Substitutions in a minibinder against a nitrate reductase chaperone

The target is the nitrate reductase molybdenum cofactor assembly chaperone from unclassified Cyanobacteriota.

Target sequence: MNTALNTASLPTRLSHLLDYPSHQTSELVQDTLIYLKDKHPNMVELFEPFAQTVATMSISELQEAYTRVFDFSQETALEIGWHLYGEDYSRGAFLAKMREALSTHGVPEAGELPDHMTTMLLLLEKQDPESNQALVETVMQPAVSKIVEGLVKKESPYLALITTIQQALKLYALGALESGGGRF

Starting binder: SVKFTKKELKDHQKFSDLNKEIEDLAGKVVQDPELGKLYIFNKKNIDKIVELAKEIKELASQNSDLKDAFEEFKSSLQRSAELQGLEKEVNI

Computed backbone of the complex, before any changes:
Amino acid sequence: MNTALNTASLPTRLSHLLDYPSHQTSELVQDTLIYLKDKHPNMVELFEPFAQTVATMSISELQEAYTRVFDFSQETALEIGWHLYGEDYSRGAFLAKMREALSTHGVPEAGELPDHMTTMLLLLEKQDPESNQALVETVMQPAVSKIVEGLVKKESPYLALITTIQQALKLYALGALESGGGRF
Amino acid sequence: SVKFTKKELKDHQKFSDLNKEIEDLAGKVVQDPELGKLYIFNKKNIDKIVELAKEIKELASQNSDLKDAFEEFKSSLQRSAELQGLEKEVNI
């Protein structure tokens, strides 16, 4: 897969939106909304509540909401392997293989563990389709399902973003997303 | 080139599931600051624990990604057996 940021695939755009909120978050949201209206109009309804959240909350409020669910709650943590394996020997093996894959494809860990959702979303742009299918179906979809359940219980403003990611992964597994997206 | 397959990723899950079953049968698992994970054996379940540990060994023999994880698991189980005088009973 090849892309520039303005031609980036949906997983890459969603990865950047899931970074800790910054002054760039509002622009990224608007760029993504434009992209969805053009390329995936059926997903606009899923994403729009997050766009409204970003427009109405201060950056400090959004940062607090982020930290509360992604940094301070194991139930909604963004470490994908933890949701499947816990802190077990097999997560260690998964982390080691993820680290090798990230290194091979030039995807930086950026201070996160190699199974962080933002990092795994970026990897999807670089890997072969068969590896991506295996990761999405076997690991990412089940873990994201658990995160969504936790966000519903917490009534988090991040629910809309994560359900958009969930739908993007579902479409990717079905072969419905364009292969020409994603780039930096 | 690093590849992911569904079989290999399901093997990671099966490893995790088998180890959780061993922990349930052991009766207690502790995290020791110096020795790491230790299994406190429930003596009536040792034969089943060894059977499951051998399933993990076989799984790791078929998936090189799990080799190091198995060696860590094996070391933890063997150390636990040694501390409890069960070296002969826990042989994997």

All structures and binding effects described here are computer predictions, not measurements.

The first variant combines F4L and S16A. The binder's Phe4, in a loop, lies against the target's Lys97, Met98, Ala101, Gln127, Ser131 and Leu135, while Ser16, in helix 1, touches target Tyr85. The pair is computed to be strongly unfavorable, so the starting design remains the parent. Leu4 no longer reaches Ala101 or Gln127, and Ala16 adds contact with target Asp88. Leucine may underfill the space the ring occupied, though this variant alone cannot separate the substitutions.

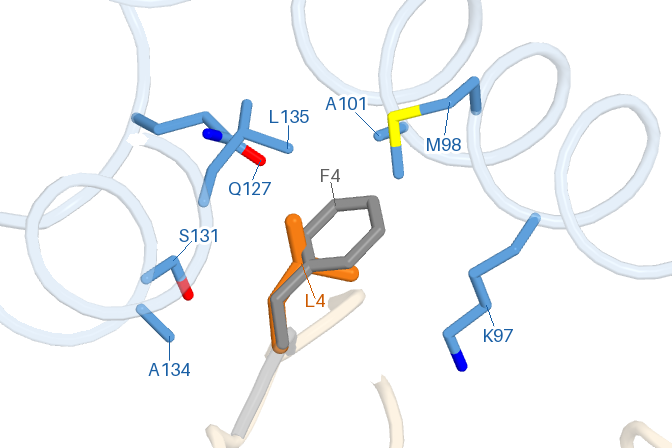
F4L beside target residues including Met98, Ala101 and Leu135, with the old side chain gray, the new one orange and the target's residues blue. Only one of the repeated predictions is pictured each time, with dashes for its possible hydrogen bonds; the text counts only contacts that most of the models share.

E8P and F15L both alter helix 1, where Glu8 forms a salt bridge with target Lys97 and Phe15 rests on target Tyr89 and Ser90. Together they are computed to be strongly unfavorable and are dropped. No reliable binding arrangement emerges. Proline removes a charge and constrains the backbone, making it a plausible but unproven cause.

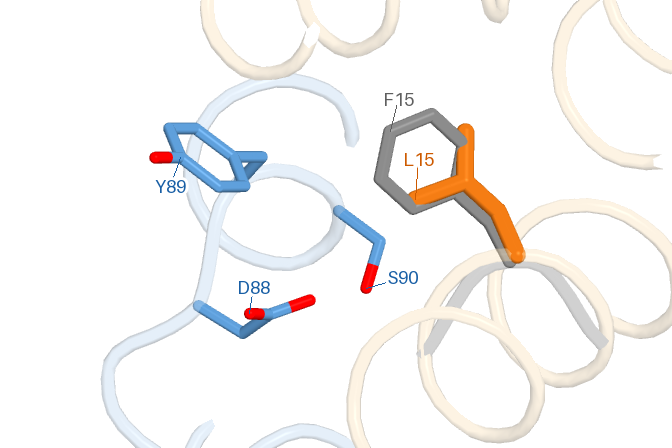
F15L, laid onto the parent's pose, near target Asp88, Tyr89 and Ser90.

F15L next appears with S16W, replacing the ring on target Tyr89 and Ser90 and the serine on target Tyr85. The computed effect is neutral, and the parent stays. Leu15 keeps both contacts, while Trp16 spreads over target Tyr85, Gly86 and Asp88. Leucine thus seems tolerable, which points toward proline in the previous variant, unless tryptophan is masking a loss here.

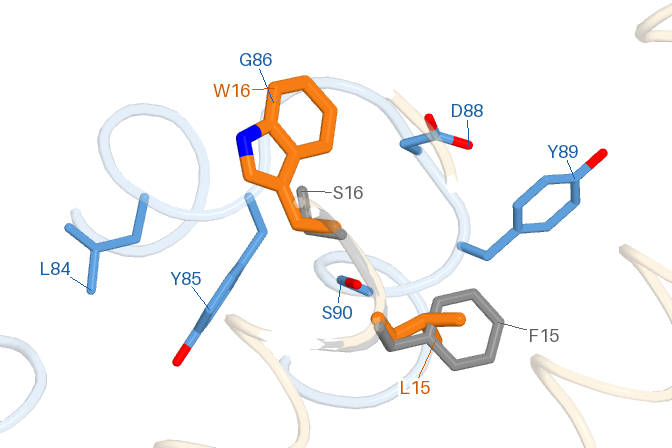
S16W and F15L with target residues including Tyr85, Asp88 and Tyr89.

E23Y replaces a helix 1 glutamate that sits near another negative charge, target Asp88. It is computed to make little difference and is not kept. Tyr23 hydrogen bonds to Asp88, but the binder's Lys37 loses its salt bridge to that residue. Relieving an apparent repulsion does not guarantee a gain.

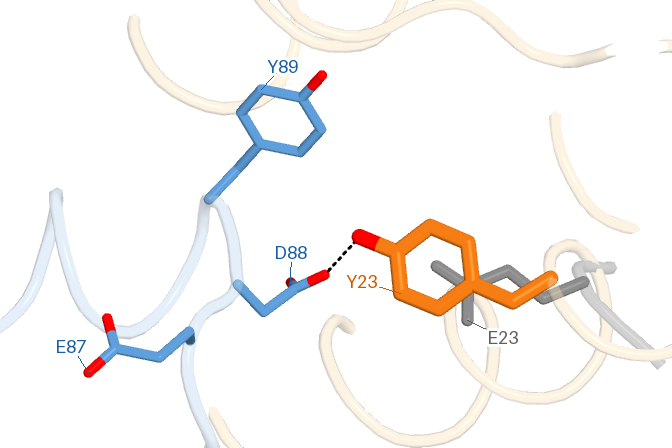
E23Y near target Glu87, Asp88 and Tyr89.

In helix 3, A69K replaces an alanine nestled against target Tyr89. This substitution is computed to be strongly unfavorable and is discarded. The binder has no dependable placement, probably because a long, charged side chain cannot fit where a methyl group met the ring.

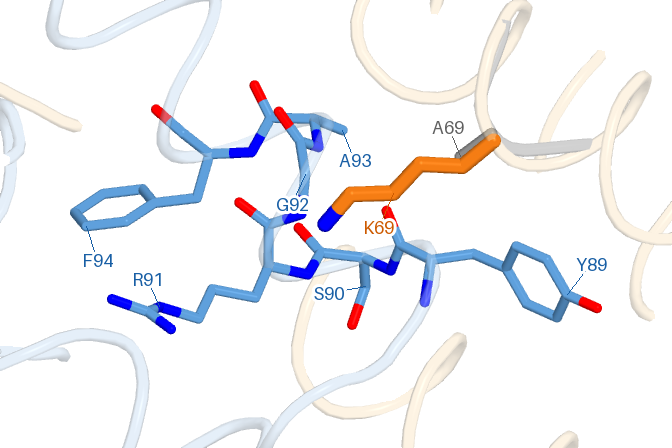
A69K, laid onto the parent's pose, beside target residues Tyr89 through Phe94.

The next variant pairs L9A with D65N. Leu9, in helix 1, sits among the target's Phe94, Ala134, Leu135, Thr138 and Val139, and Asp65, in helix 3, forms a salt bridge with target Lys97. The computed result is strongly unfavorable, leaving the parent in place. Again the complex cannot be modelled with confidence. Emptying a hydrophobic pocket and removing a charge pair could each contribute.

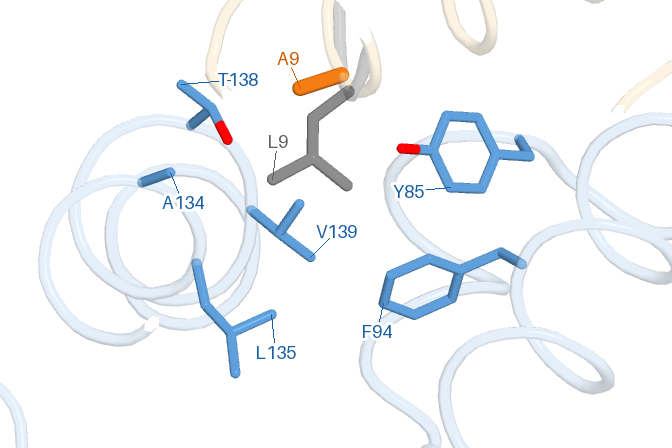
L9A amid target residues including Phe94, Leu135 and Val139.

F73L changes another helix 3 residue that touches target Tyr89. It is computed to be neutral and is not adopted. Leu73 preserves the contact, suggesting that this position does not need an aromatic ring.

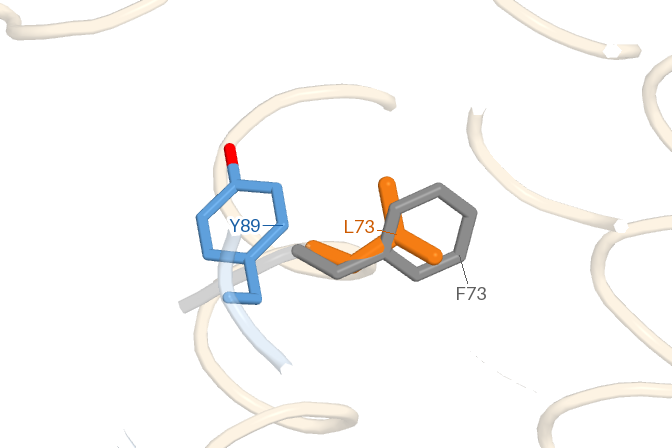
F73L beside target Tyr89.

E23I and F73I revisit the glutamate near target Asp88 and the phenylalanine on target Tyr89. This combination is computed to be unfavorable, and the parent is retained. Ile23 makes no lasting target contact, while Ile73 still touches Tyr89. Elsewhere, the binder's Phe15 leaves Tyr89 and His12 loses its backbone hydrogen bond to target Ser90. Isoleucine branches close to the backbone and may suit these helices less well than tyrosine or leucine did, but neither position can be singled out.

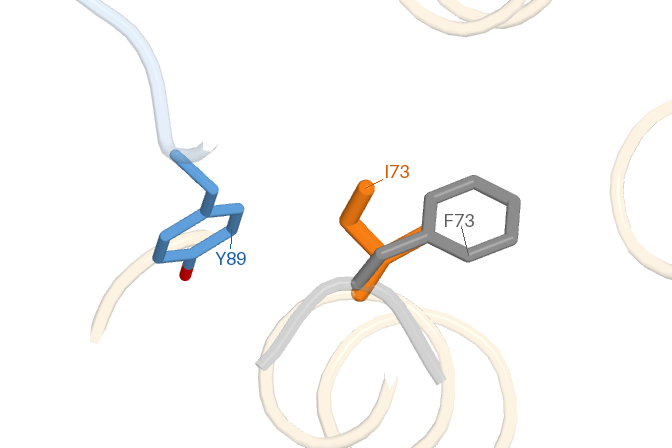
F73I next to target Tyr89.

S16A now appears alone, replacing the serine against target Tyr85. It is computed to be favorable, and this variant becomes the parent. Ala16 keeps Tyr85, and both it and the binder's Phe15 gain contact with target Asp88, although binder Lys37 loses its salt bridge there. Alanine favors helices and has no hydroxyl to desolvate, which may explain the gain. The result also implicates F4L in the first variant's loss.

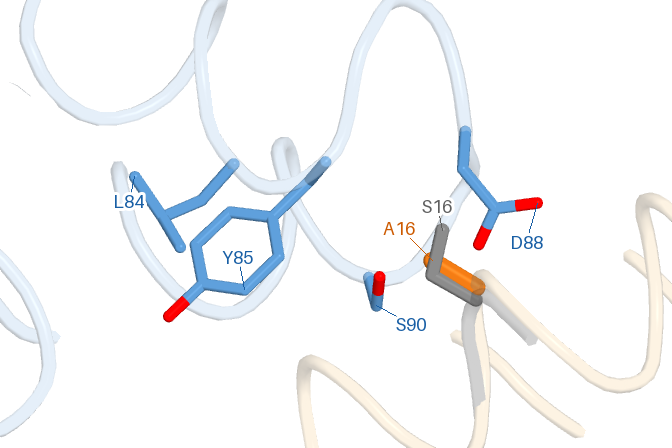
S16A with target Leu84, Tyr85, Asp88 and Ser90.

K3G removes the side chain of a loop residue whose backbone hydrogen bonds to target Lys97; in the starting model, it also paired with target Asp128. The change is computed to be strongly unfavorable and is left behind. The backbone bond survives, but binder Val2 loses contact with Lys97, and binder Gln13 stops packing against target Leu84. These small shifts hardly explain so large an effect; glycine may loosen the loop that positions the binder's Phe4.

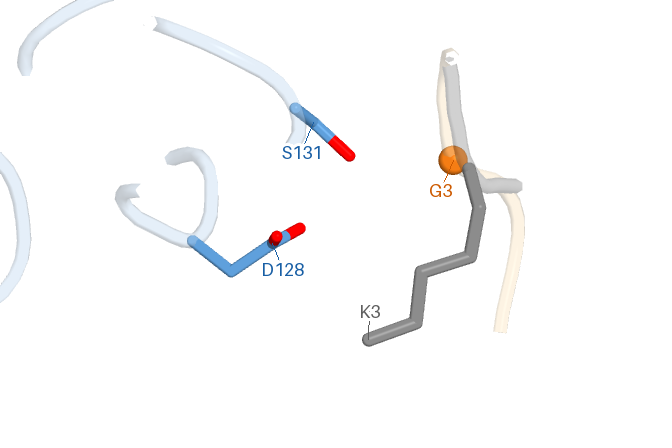
K3G near target Asp128 and Ser131.

E8F is combined with L66F. Glu8 pairs with target Lys97, while Leu66, in helix 3, only grazes target Ser90 and Ala93. The variant is computed to be unfavorable, so neither substitution is kept. Phe8 lies against Lys97 and Phe66 against Ala93, but the binder's Phe4 shifts toward target Phe94 and away from target Gln127 and Ser131. One or both added rings may disturb the seating of that loop.

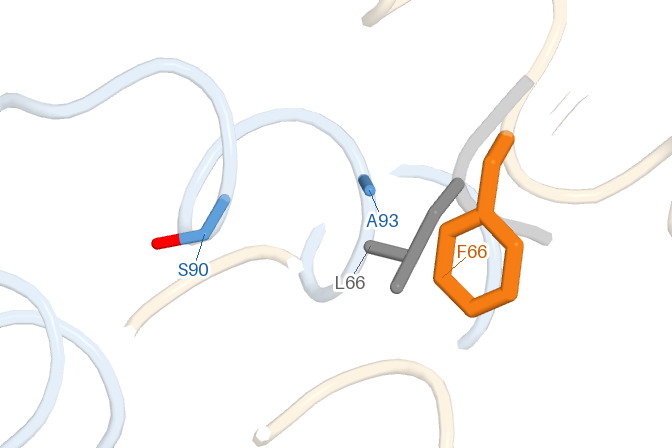
L66F beside target Ser90 and Ala93.

K37R alters a lysine in strand 2 that rests on target Tyr89. With a neutral computed effect, it is not carried forward. Arg37 keeps that contact and adds a hydrogen bond to the backbone of target Glu87. The two long, positive side chains appear interchangeable.

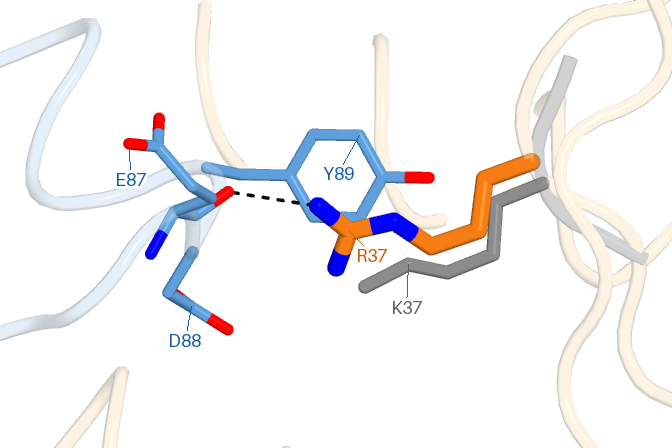
K37R with target Glu87, Asp88 and Tyr89.

F4Y and L9N change two extensively packed residues, Phe4 by target Met98 and Ala101, and Leu9 by target Phe94 and Val139. They are computed to be strongly unfavorable, and the parent stands. The prediction yields no trustworthy complex. Both introduce polar groups into largely nonpolar surroundings, where burial is likely costly, though their shares are unknown.

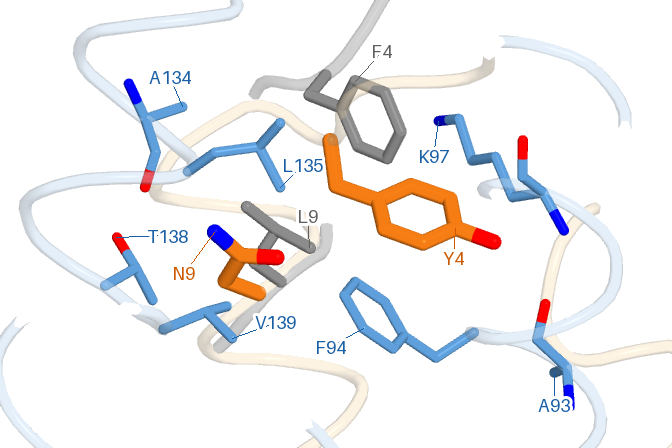
F4Y and L9N, laid onto the parent's pose, with target residues including Phe94, Lys97 and Leu135.

Y39L replaces a strand 2 tyrosine that just brushes target Tyr89. The computed binding is essentially unchanged, as is the choice of parent. Leu39 has no persistent target contact, and binder Lys37 moves off Tyr89. Position 39 seems peripheral.

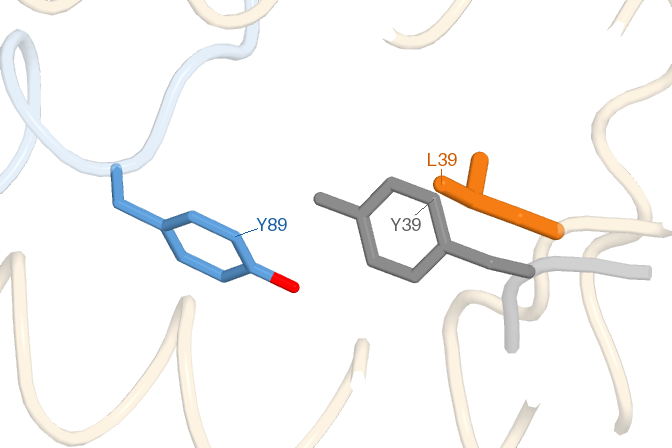
Y39L near target Tyr89.

H12Q concerns a helix 1 histidine that touches the target's Tyr85, Ser90, Ala93 and Phe94, with a backbone hydrogen bond to Ser90. The substitution is computed to be unfavorable and is set aside. Gln12 retains only Tyr85 and Phe94. A flexible amide probably fills this aromatic-lined site less well than a flat ring.

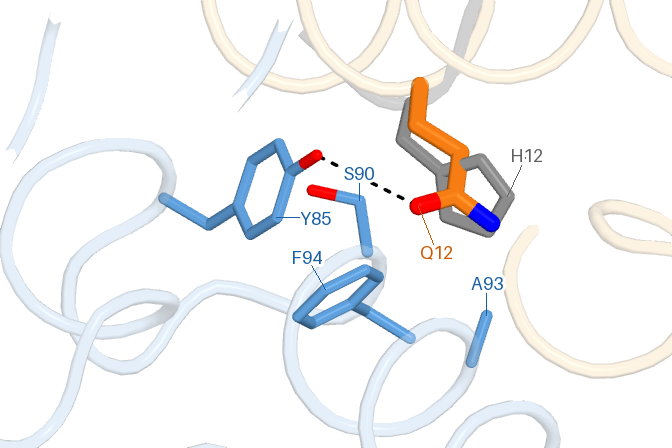
H12Q among target Tyr85, Ser90, Ala93 and Phe94.

K37L returns to the lysine on target Tyr89. Leucine here is computed to be unfavorable, and lysine stays. Leu37 still touches Tyr89, so the contacts do not explain the loss. Since arginine was tolerated, a positive charge near the target's acidic Glu87 and Asp88 may help even without a steady salt bridge.

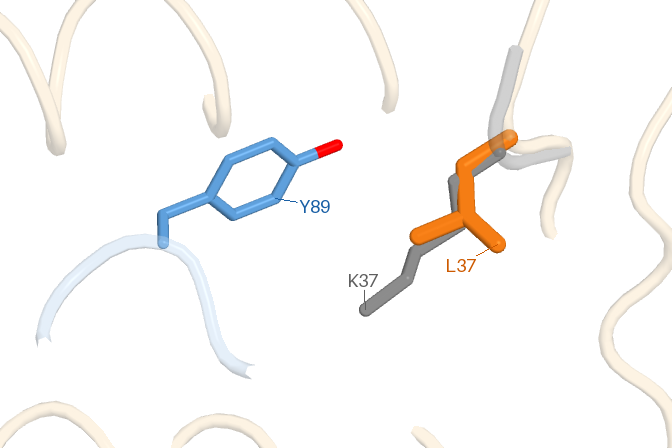
K37L beside target Tyr89.

E8T and H12F replace the glutamate paired with target Lys97 and the histidine against target Tyr85, Ser90, Ala93 and Phe94. Jointly they are computed to be favorable, and both enter the new parent. Thr8 leans on Lys97 without a salt bridge. Phe12 packs against Tyr85, Ala93 and Phe94 and keeps the backbone bond to Ser90, while binder Leu9 gains a backbone hydrogen bond to Tyr85. A more hydrophobic ring plausibly suits this site, consistent with the glutamine result, but neither substitution is tested alone.

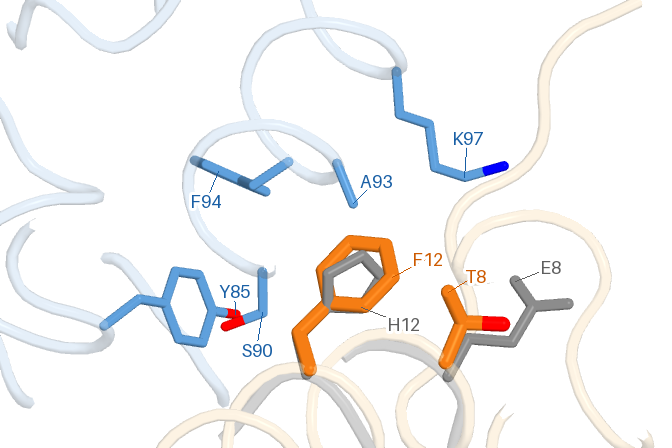
H12F and E8T with target Tyr85, Ser90, Ala93, Phe94 and Lys97.

F15H is paired with Y39L. Phe15 now touches target Asp88, Tyr89 and Ser90, and Tyr39 lies at the edge of Tyr89. The pair is computed to be unfavorable and is not retained. His15 hydrogen bonds to Asp88 but leaves Tyr89, as do the binder's Lys37 and Ser76, and Leu39 makes no regular contact. Because Y39L alone was neutral in an earlier parent, the polar histidine is the likelier cause.

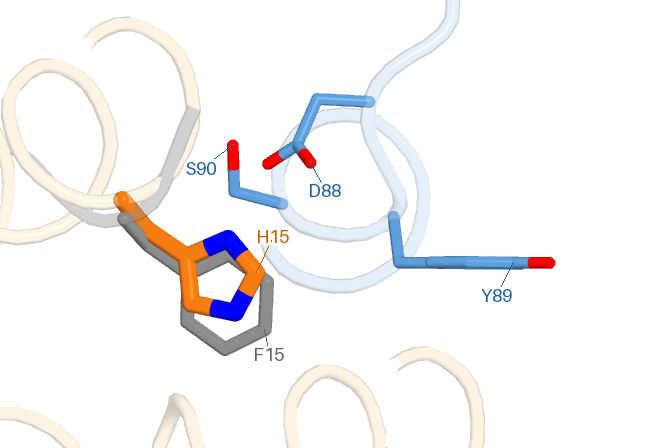
F15H with target Asp88, Tyr89 and Ser90.

The best design carries E8T, H12F and S16A. Its interface is modelled with confidence, and its predicted binding is far more favorable than that of the starting design.

Final binder: SVKFTKKTLKDFQKFADLNKEIEDLAGKVVQDPELGKLYIFNKKNIDKIVELAKEIKELASQNSDLKDAFEEFKSSLQRSAELQGLEKEVNI

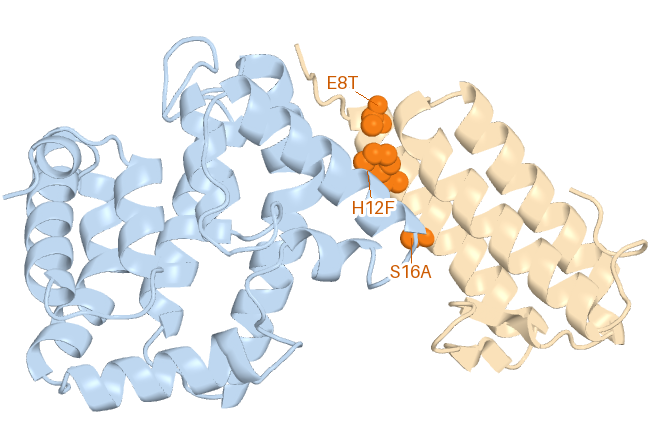
The final complex, with the target pale blue, the binder pale orange and side chains that differ from the start as orange spheres.

For this target, the predictions favor a hydrophobic core at binder positions 4, 9 and 12: phenylalanine against target Met98, Ala101 and Leu135, leucine in the pocket by target Phe94 and Val139, and phenylalanine against target Tyr85 and Phe94. Support for the last two comes largely from paired substitutions. Alanine is preferred at binder position 16, and threonine is accommodated at 8. Around target Tyr89, the predictions favor a small residue at binder position 69, phenylalanine or leucine at 15 and 73, and lysine or arginine at 37.

They weigh against smaller or more polar residues in the core, glycine at binder position 3, lysine at 69 and, less certainly, proline at 8 and histidine at 15. Preserving close nonpolar packing appears more useful here than adding hydrogen bonds around target Glu87 and Asp88.